# Fitting a nanobody to the surface of TrmO

How can one binder satisfy a surface where greasy side chains lie among charged and polar ones? Nonpolar patches gain from being covered, while polar groups that give up their water need new partners. This site on the tRNA methyltransferase TrmO, from a Rhodospirillaceae bacterium, poses that problem across several strands and their neighbouring loops.

Every structure here is computed, and each mutation's effect is inferred from a model's assessment of the interface rather than measured.

Target sequence: MPQTASVTYIGKIITPYQNTDQCPGQARPENGTCQIVVNEEFAPAIQGLKIGGHIQVLYWFNQADRTALQRIPKWSKNNEMRGVFSIRSPMRPNPIALSTVEIFAIDENILTVTSMDCIDGTPLLDIKPYINQLEK

Starting nanobody: EVQLQASGGGLVQAGGSLRLSCAASRSLSDFILMGWYRQAPGKQRELVASITSRGKTDYPDSVKGRFAISRDNAENTVYLQMNSLKPEDTAVYYCNTVSRRLESFWGQGTQVTVSS

Modelled complex:
Amino acid sequence: MPQTASVTYIGKIITPYQNTDQCPGQARPENGTCQIVVNEEFAPAIQGLKIGGHIQVLYWFNQADRTALQRIPKWSKNNEMRGVFSIRSPMRPNPIALSTVEIFAIDENILTVTSMDCIDGTPLLDIKPYINQLEK
Amino acid sequence: EVQLQASGGGLVQAGGSLRLSCAASRSLSDFILMGWYRQAPGKQRELVASITSRGKTDYPDSVKGRFAISRDNAENTVYLQMNSLKPEDTAVYYCNTVSRRLESFWGQGTQVTVSS
Repeated sequence: MPQTASVTYIGKIITPYQNTDQCPGQARPENGTCQIVVNEEFAPAIQGLKIGGHIQVLYWFNQADRTALQRIPKWSKNNEMRGVFSIRSPMRPNPIALSTVEIFAIDENILTVTSMDCIDGTPLLDIKPYINQLEK
Repeated sequence: EVQLQASGGGLVQAGGSLRLSCAASRSLSDFILMGWYRQAPGKQRELVASITSRGKTDYPDSVKGRFAISRDNAENTVYLQMNSLKPEDTAVYYCNTVSRRLESFWGQGTQVTVSS
């Protein structure tokens, strides 16, 4: 039987998108900026992040179908079914999304970053620094 | 529940100015973040101005120096002053607020049309 653990949402991502149809396919600089609001109780964890730096943002697609194990990717030209671990589909057992973004502004618990591909109010799970040596 | 009423849009010639208003049904002291977004036809909605509860403002390069966000706590209103308007500023403009409980609220849009 699989074991489980709990996570605590540490904030929310503020975007102008109200549903998934409005979202871009991925985070891209040409889509502008969005804001990450970290809950005040976790705000001290922001210390050390810098404007101009890059971070990896983990967020939760809380509306995803978590029973999906295989899907045809939207980019597929031959309708090939693929396992969800081989694609970046949000429909997966743990719908954790990962985006690398640049920080443009910091005001305490509010980060302005590269626009992300999620609906407004998407739960934030974690932030990690982007380390070029590890992420090549 | 928070209601946001955006107004002040209209037709203006290039080089002109408009001031948008976003009246909130609740004290602005309840919000940690307030902003203006815009959506041109066929384009994604994008942030054009934000102001935090501490007063820090942020703007994308496309409007920096031309647009200014401000607030009036006595009137519970957030403003967007738009100067030196260009045809590419033509869009529906929306206001947004985020409460201290991280609840996000959106106003109805107001149309801004900049003619050449």

Numbering runs sequentially along each chain, without an antibody scheme. All mutations are in the binder, and each trial is compared with the best design so far, initially the starting nanobody.

## R54->E

Does predicted binding go up, go down or stay flat after R54->E? Sharply down. In CDR2, R54 lies against the target's D107 and E108, forming a salt bridge with E108. The variant has no reliable pose, plausibly because glutamate brings a negative charge to two others.

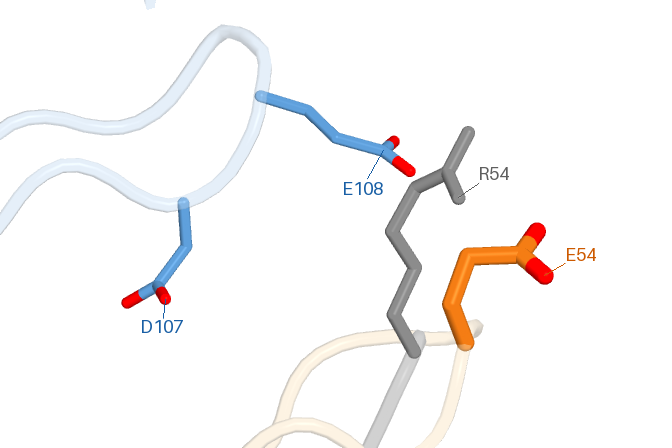
R54->E beside target D107 and E108, with the old side chain gray, the new one orange and target residues blue. Dashes in these pictures mark polar contacts in a single prediction; only those that persist from model to model count as bonds in the text.

## S104->Y

Is binding predicted to improve with S104->Y? No, it is greatly diminished. S104, in CDR3, hydrogen-bonds to target D120. Tyrosine also has a hydroxyl, but at the end of a large ring that may not fit, and the model cannot place the variant confidently.

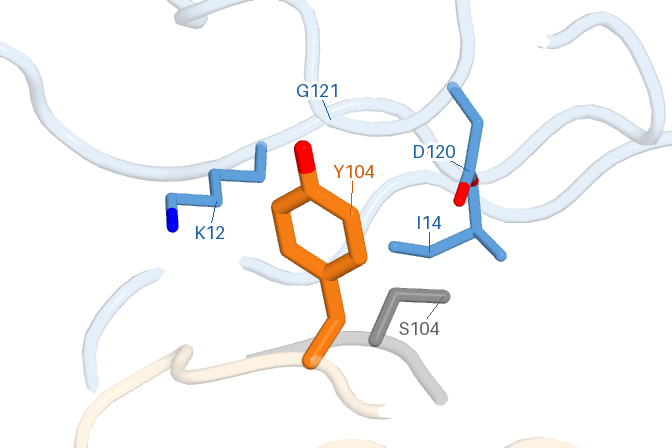
S104->Y near target K12, I14, D120 and G121.

## S104->E

Is S104->E expected to be beneficial, detrimental or neutral? Strongly detrimental. The serine that bonds to target D120 becomes a longer, acidic residue likely to repel it. No dependable pose emerges.

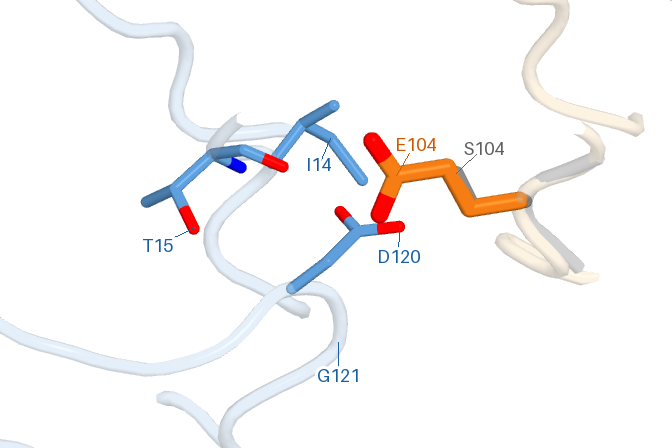
S104->E, laid onto the earlier design's pose, near target I14, T15, D120 and G121.

## T52->R

What is the model's verdict on T52->R? A large loss. T52, in CDR2, hydrogen-bonds to target D107 and rests against it and I110. Arginine might seem a natural partner for aspartate, yet the pose becomes uncertain. It may simply be too long for this spot.

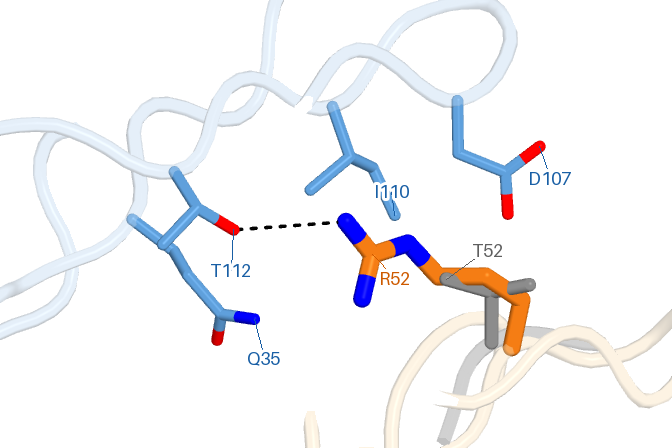
T52->R among target Q35, D107, I110 and T112.

## L33->I

Which way does predicted binding move after L33->I? Far down. L33, in CDR1, nestles against target Q35 and I110, whereas the variant cannot be positioned reliably. Isoleucine is equally greasy but branches nearer the backbone, suggesting that shape matters here.

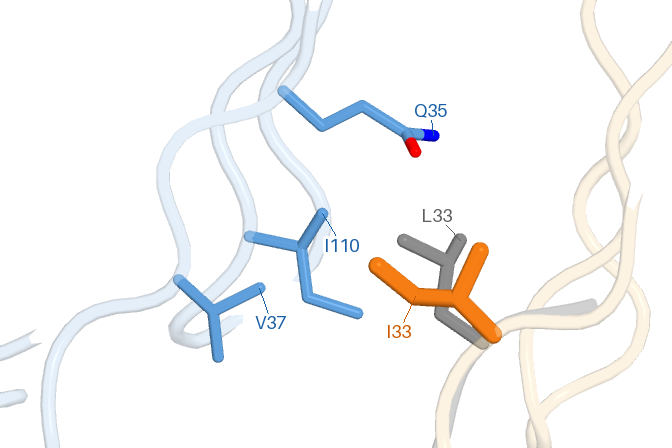
L33->I beside target Q35, V37 and I110.

## R100->K

Does R100->K enhance predicted binding? Yes, and it is carried forward. R100, in CDR3, forms a salt bridge with target E40, while lysine keeps no lasting target contact. Elsewhere, binder R54 gains a hydrogen bond to the backbone of target D107. A small shift in the pose could favor CDR2, but the contacts do not fully explain the gain.

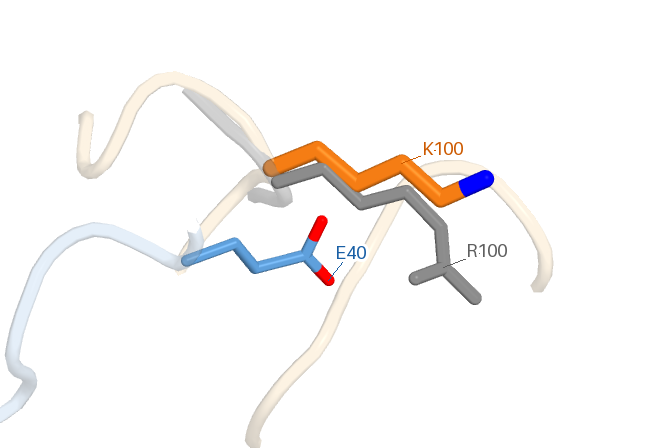
R100->K near target E40.

## L33->D + V98->I + S104->N

Should L33->D + V98->I + S104->N help, hurt or do nothing? It is predicted to hurt badly. Beforehand, L33 touches target Q35, V98 in CDR3 touches target I14, and S104 bonds to target D120. Afterwards there is no trustworthy pose. Burying aspartate could be costly, as could enlarging the other two residues, but their effects cannot be separated.

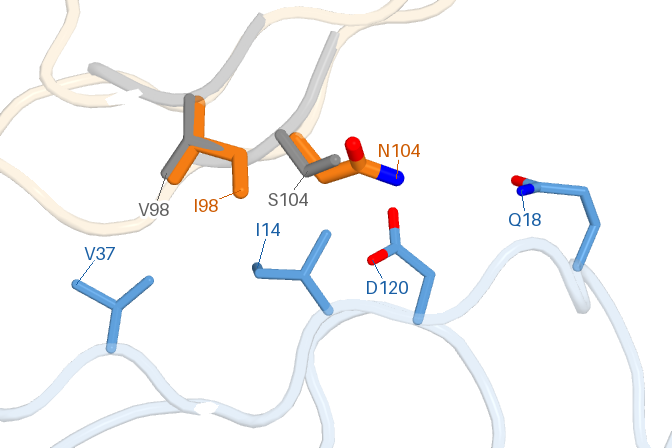
S104->N and V98->I, laid onto the earlier design's pose, near target I14, Q18, V37 and D120.

## R54->S

How does the model judge R54->S? Detrimental. In the best design so far, R54 forms salt bridges with target D107 and E108 and hydrogen-bonds to N109 and the D107 backbone. Serine manages only a hydrogen bond to D107. It seems to preserve a foothold while lacking arginine's reach and charge.

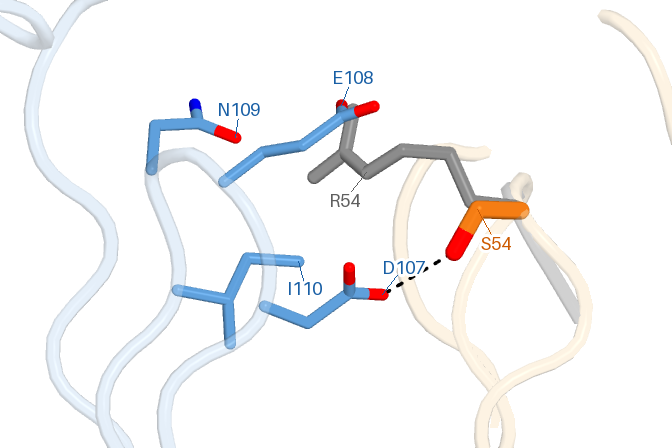
R54->S beside target D107, E108, N109 and I110.

## S50->W + K56->F + L102->F

Up, down or flat for predicted binding after S50->W + K56->F + L102->F? Steeply down. In CDR2, S50 hydrogen-bonds to target Q35 and K56 leans on target D107. In CDR3, L102 covers target G11, K12 and V37 and makes a backbone hydrogen bond to K12. Three aromatic rings may crowd these places, though with no credible pose, none can be singled out.

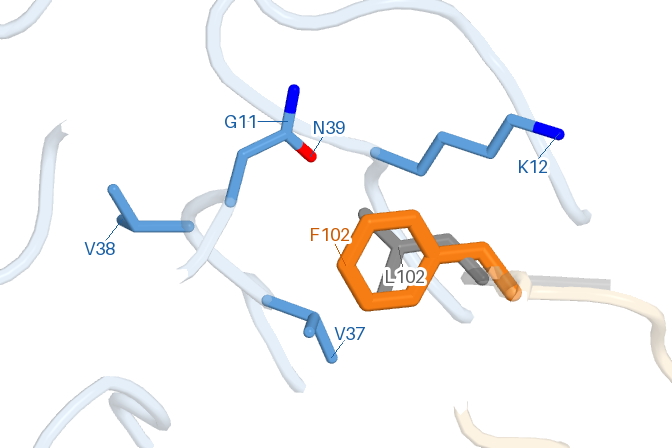
L102->F near target G11, K12, V37, V38 and N39.

## I32->V + S99->D + E103->D

Is binding expected to strengthen with I32->V + S99->D + E103->D? Yes, and all three mutations are kept. CDR1 position 32 only grazes target V37 and I110 either way, and CDR3 position 99 has no persistent contact before or after. Nearby, E103 has none either, but D103 forms a salt bridge with target K12. The shorter acid may hold its charge in a better place, although no variant tests it alone.

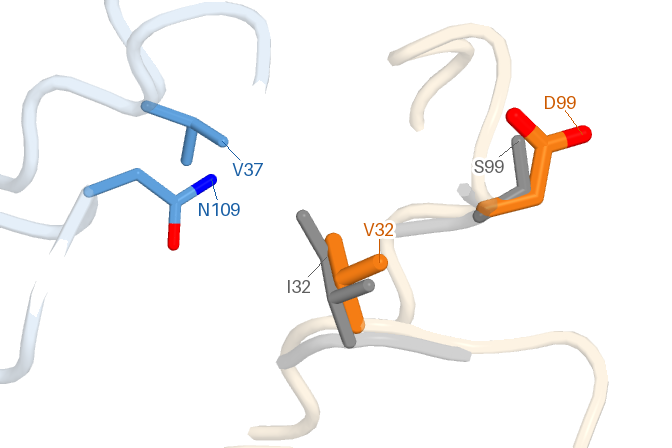
I32->V and S99->D near target V37 and N109.

## V32->T + D58->K + S104->T

Is the forecast for V32->T + D58->K + S104->T beneficial, detrimental or neutral? Very detrimental. V32 brushes target V37 and I110, D58 in CDR2 brushes target A105 and T112, and S104 bonds to target D120. The variant's placement is uncertain. Threonine's extra methyl might crowd position 104, but the added polarity at 32 and charge reversal at 58 could also contribute.

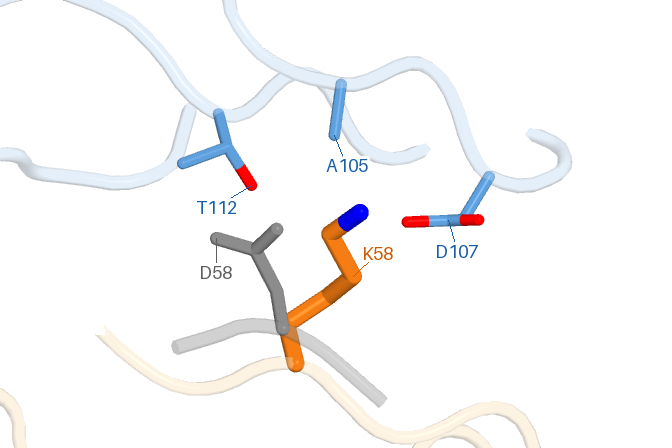
D58->K near target A105, D107 and T112.

## L33->Y + S50->T + R54->P

What verdict does L33->Y + S50->T + R54->P receive? A large predicted loss. These positions supply the packing against target Q35 and I110, a hydrogen bond to Q35, and the polar network spanning target D107 to N109. No reliable pose remains. Proline cannot reproduce arginine's bonds and may distort CDR2, while the other two mutations add bulk beside Q35. Any of them could be responsible.

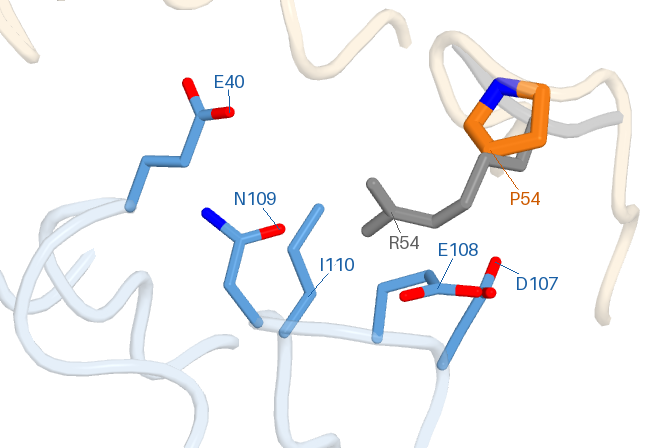
R54->P near target E40, D107, E108, N109 and I110.

## D58->E + L102->A + S104->G

Does predicted binding rise, fall or hold after D58->E + L102->A + S104->G? It falls a long way. D58 has only glancing contacts, but alanine removes most of the leucine covering target G11, K12 and V37, and glycine removes the hydroxyl facing target D120. The model finds no convincing pose. Lost contacts are a plausible cause, though the blame cannot be apportioned.

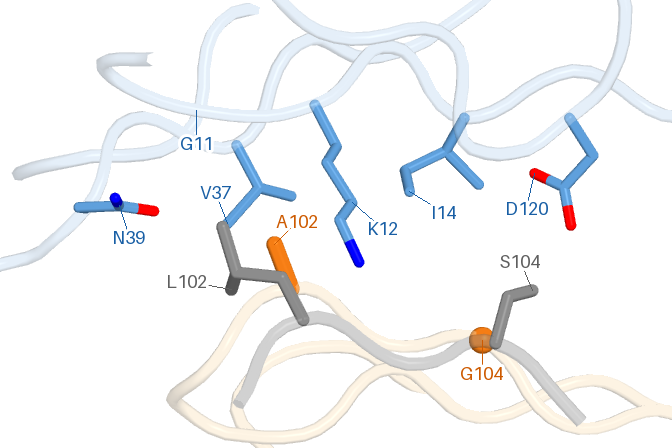
L102->A and S104->G near target G11, K12, I14, V37, N39 and D120.

## D58->F

Is predicted binding enhanced by D58->F? Yes, and this becomes the best design so far. Aspartate hardly reaches target A105 and T112, whereas phenylalanine settles against target T33, F104 and T112. An aromatic ring and two threonine methyls offer nonpolar surface, which probably suits the new side chain. The gain comes despite binder W106 losing contact with target T15.

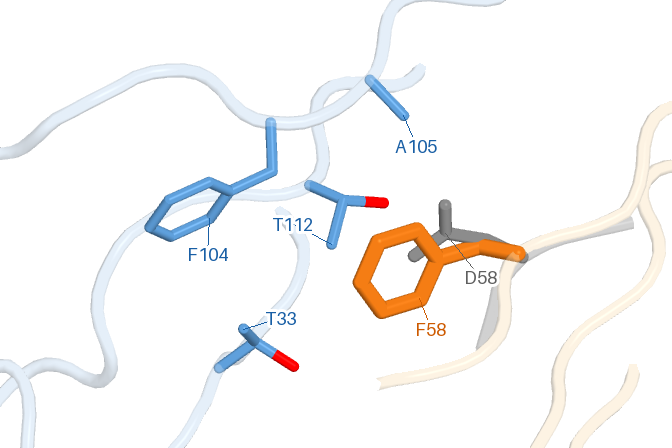
D58->F beside target T33, F104, A105 and T112.

## R54->I

Is R54->I predicted to be helpful, harmful or neutral? Very harmful. Isoleucine still touches target E108 but makes none of arginine's salt bridges or hydrogen bonds. Binder T52 also loses its hold on target D107 and I110, while binder W106 regains target T15. A nonpolar residue apparently cannot secure this acidic loop, and its neighbour suffers too.

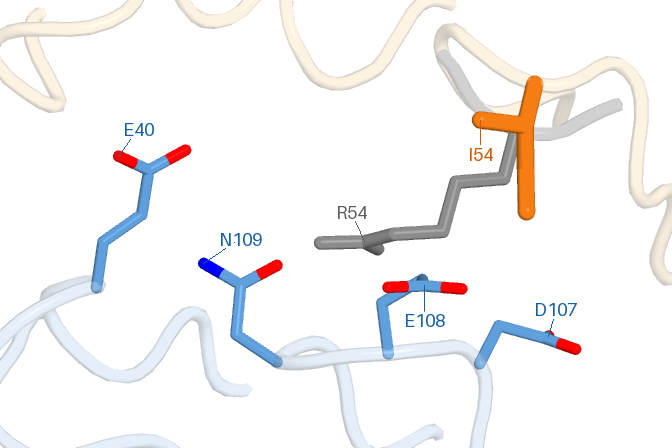
R54->I near target E40, D107, E108 and N109.

## What this target wants

The best design overall carries I32->V + D58->F + S99->D + R100->K + E103->D. Its modelled interface is confident and rates far above the starting one.

Final nanobody: EVQLQASGGGLVQAGGSLRLSCAASRSLSDFVLMGWYRQAPGKQRELVASITSRGKTFYPDSVKGRFAISRDNAENTVYLQMNSLKPEDTAVYYCNTVDKRLDSFWGQGTQVTVSS

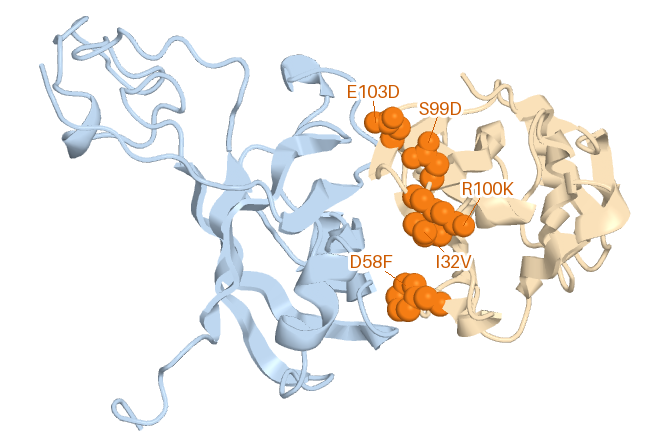
The final complex, with the target pale blue, the binder pale orange and side chains that differ from the start as orange spheres.

The predictions favor arginine at binder position 54, spanning target D107, E108 and N109, with a compact threonine at 52. They favor serine at 104, facing target D120, since every variant replacing it fares much worse. Aspartate at 103 pairs with target K12, though its benefit is seen only in combination. Lysine is preferred to arginine at 100, even without the salt bridge to target E40.

For packing, they favor phenylalanine at 58 against target T33, F104 and T112, and leucine at 33 against target Q35 and I110. Binder S50, V98 and L102 hold target Q35, I14 and the patch around V37, respectively, but are changed only in groups, so their requirements are less certain. Framework residues Y37, R45 and W106 surround target P16 and remain untested.

The predictions argue against acids facing the target's aspartates, against giving up arginine at 54, and against extra bulk at 52 or 104. Even an isomer swap at 33 is costly. Added bulk pays at 58, where a loosely engaged residue has nonpolar surface within reach.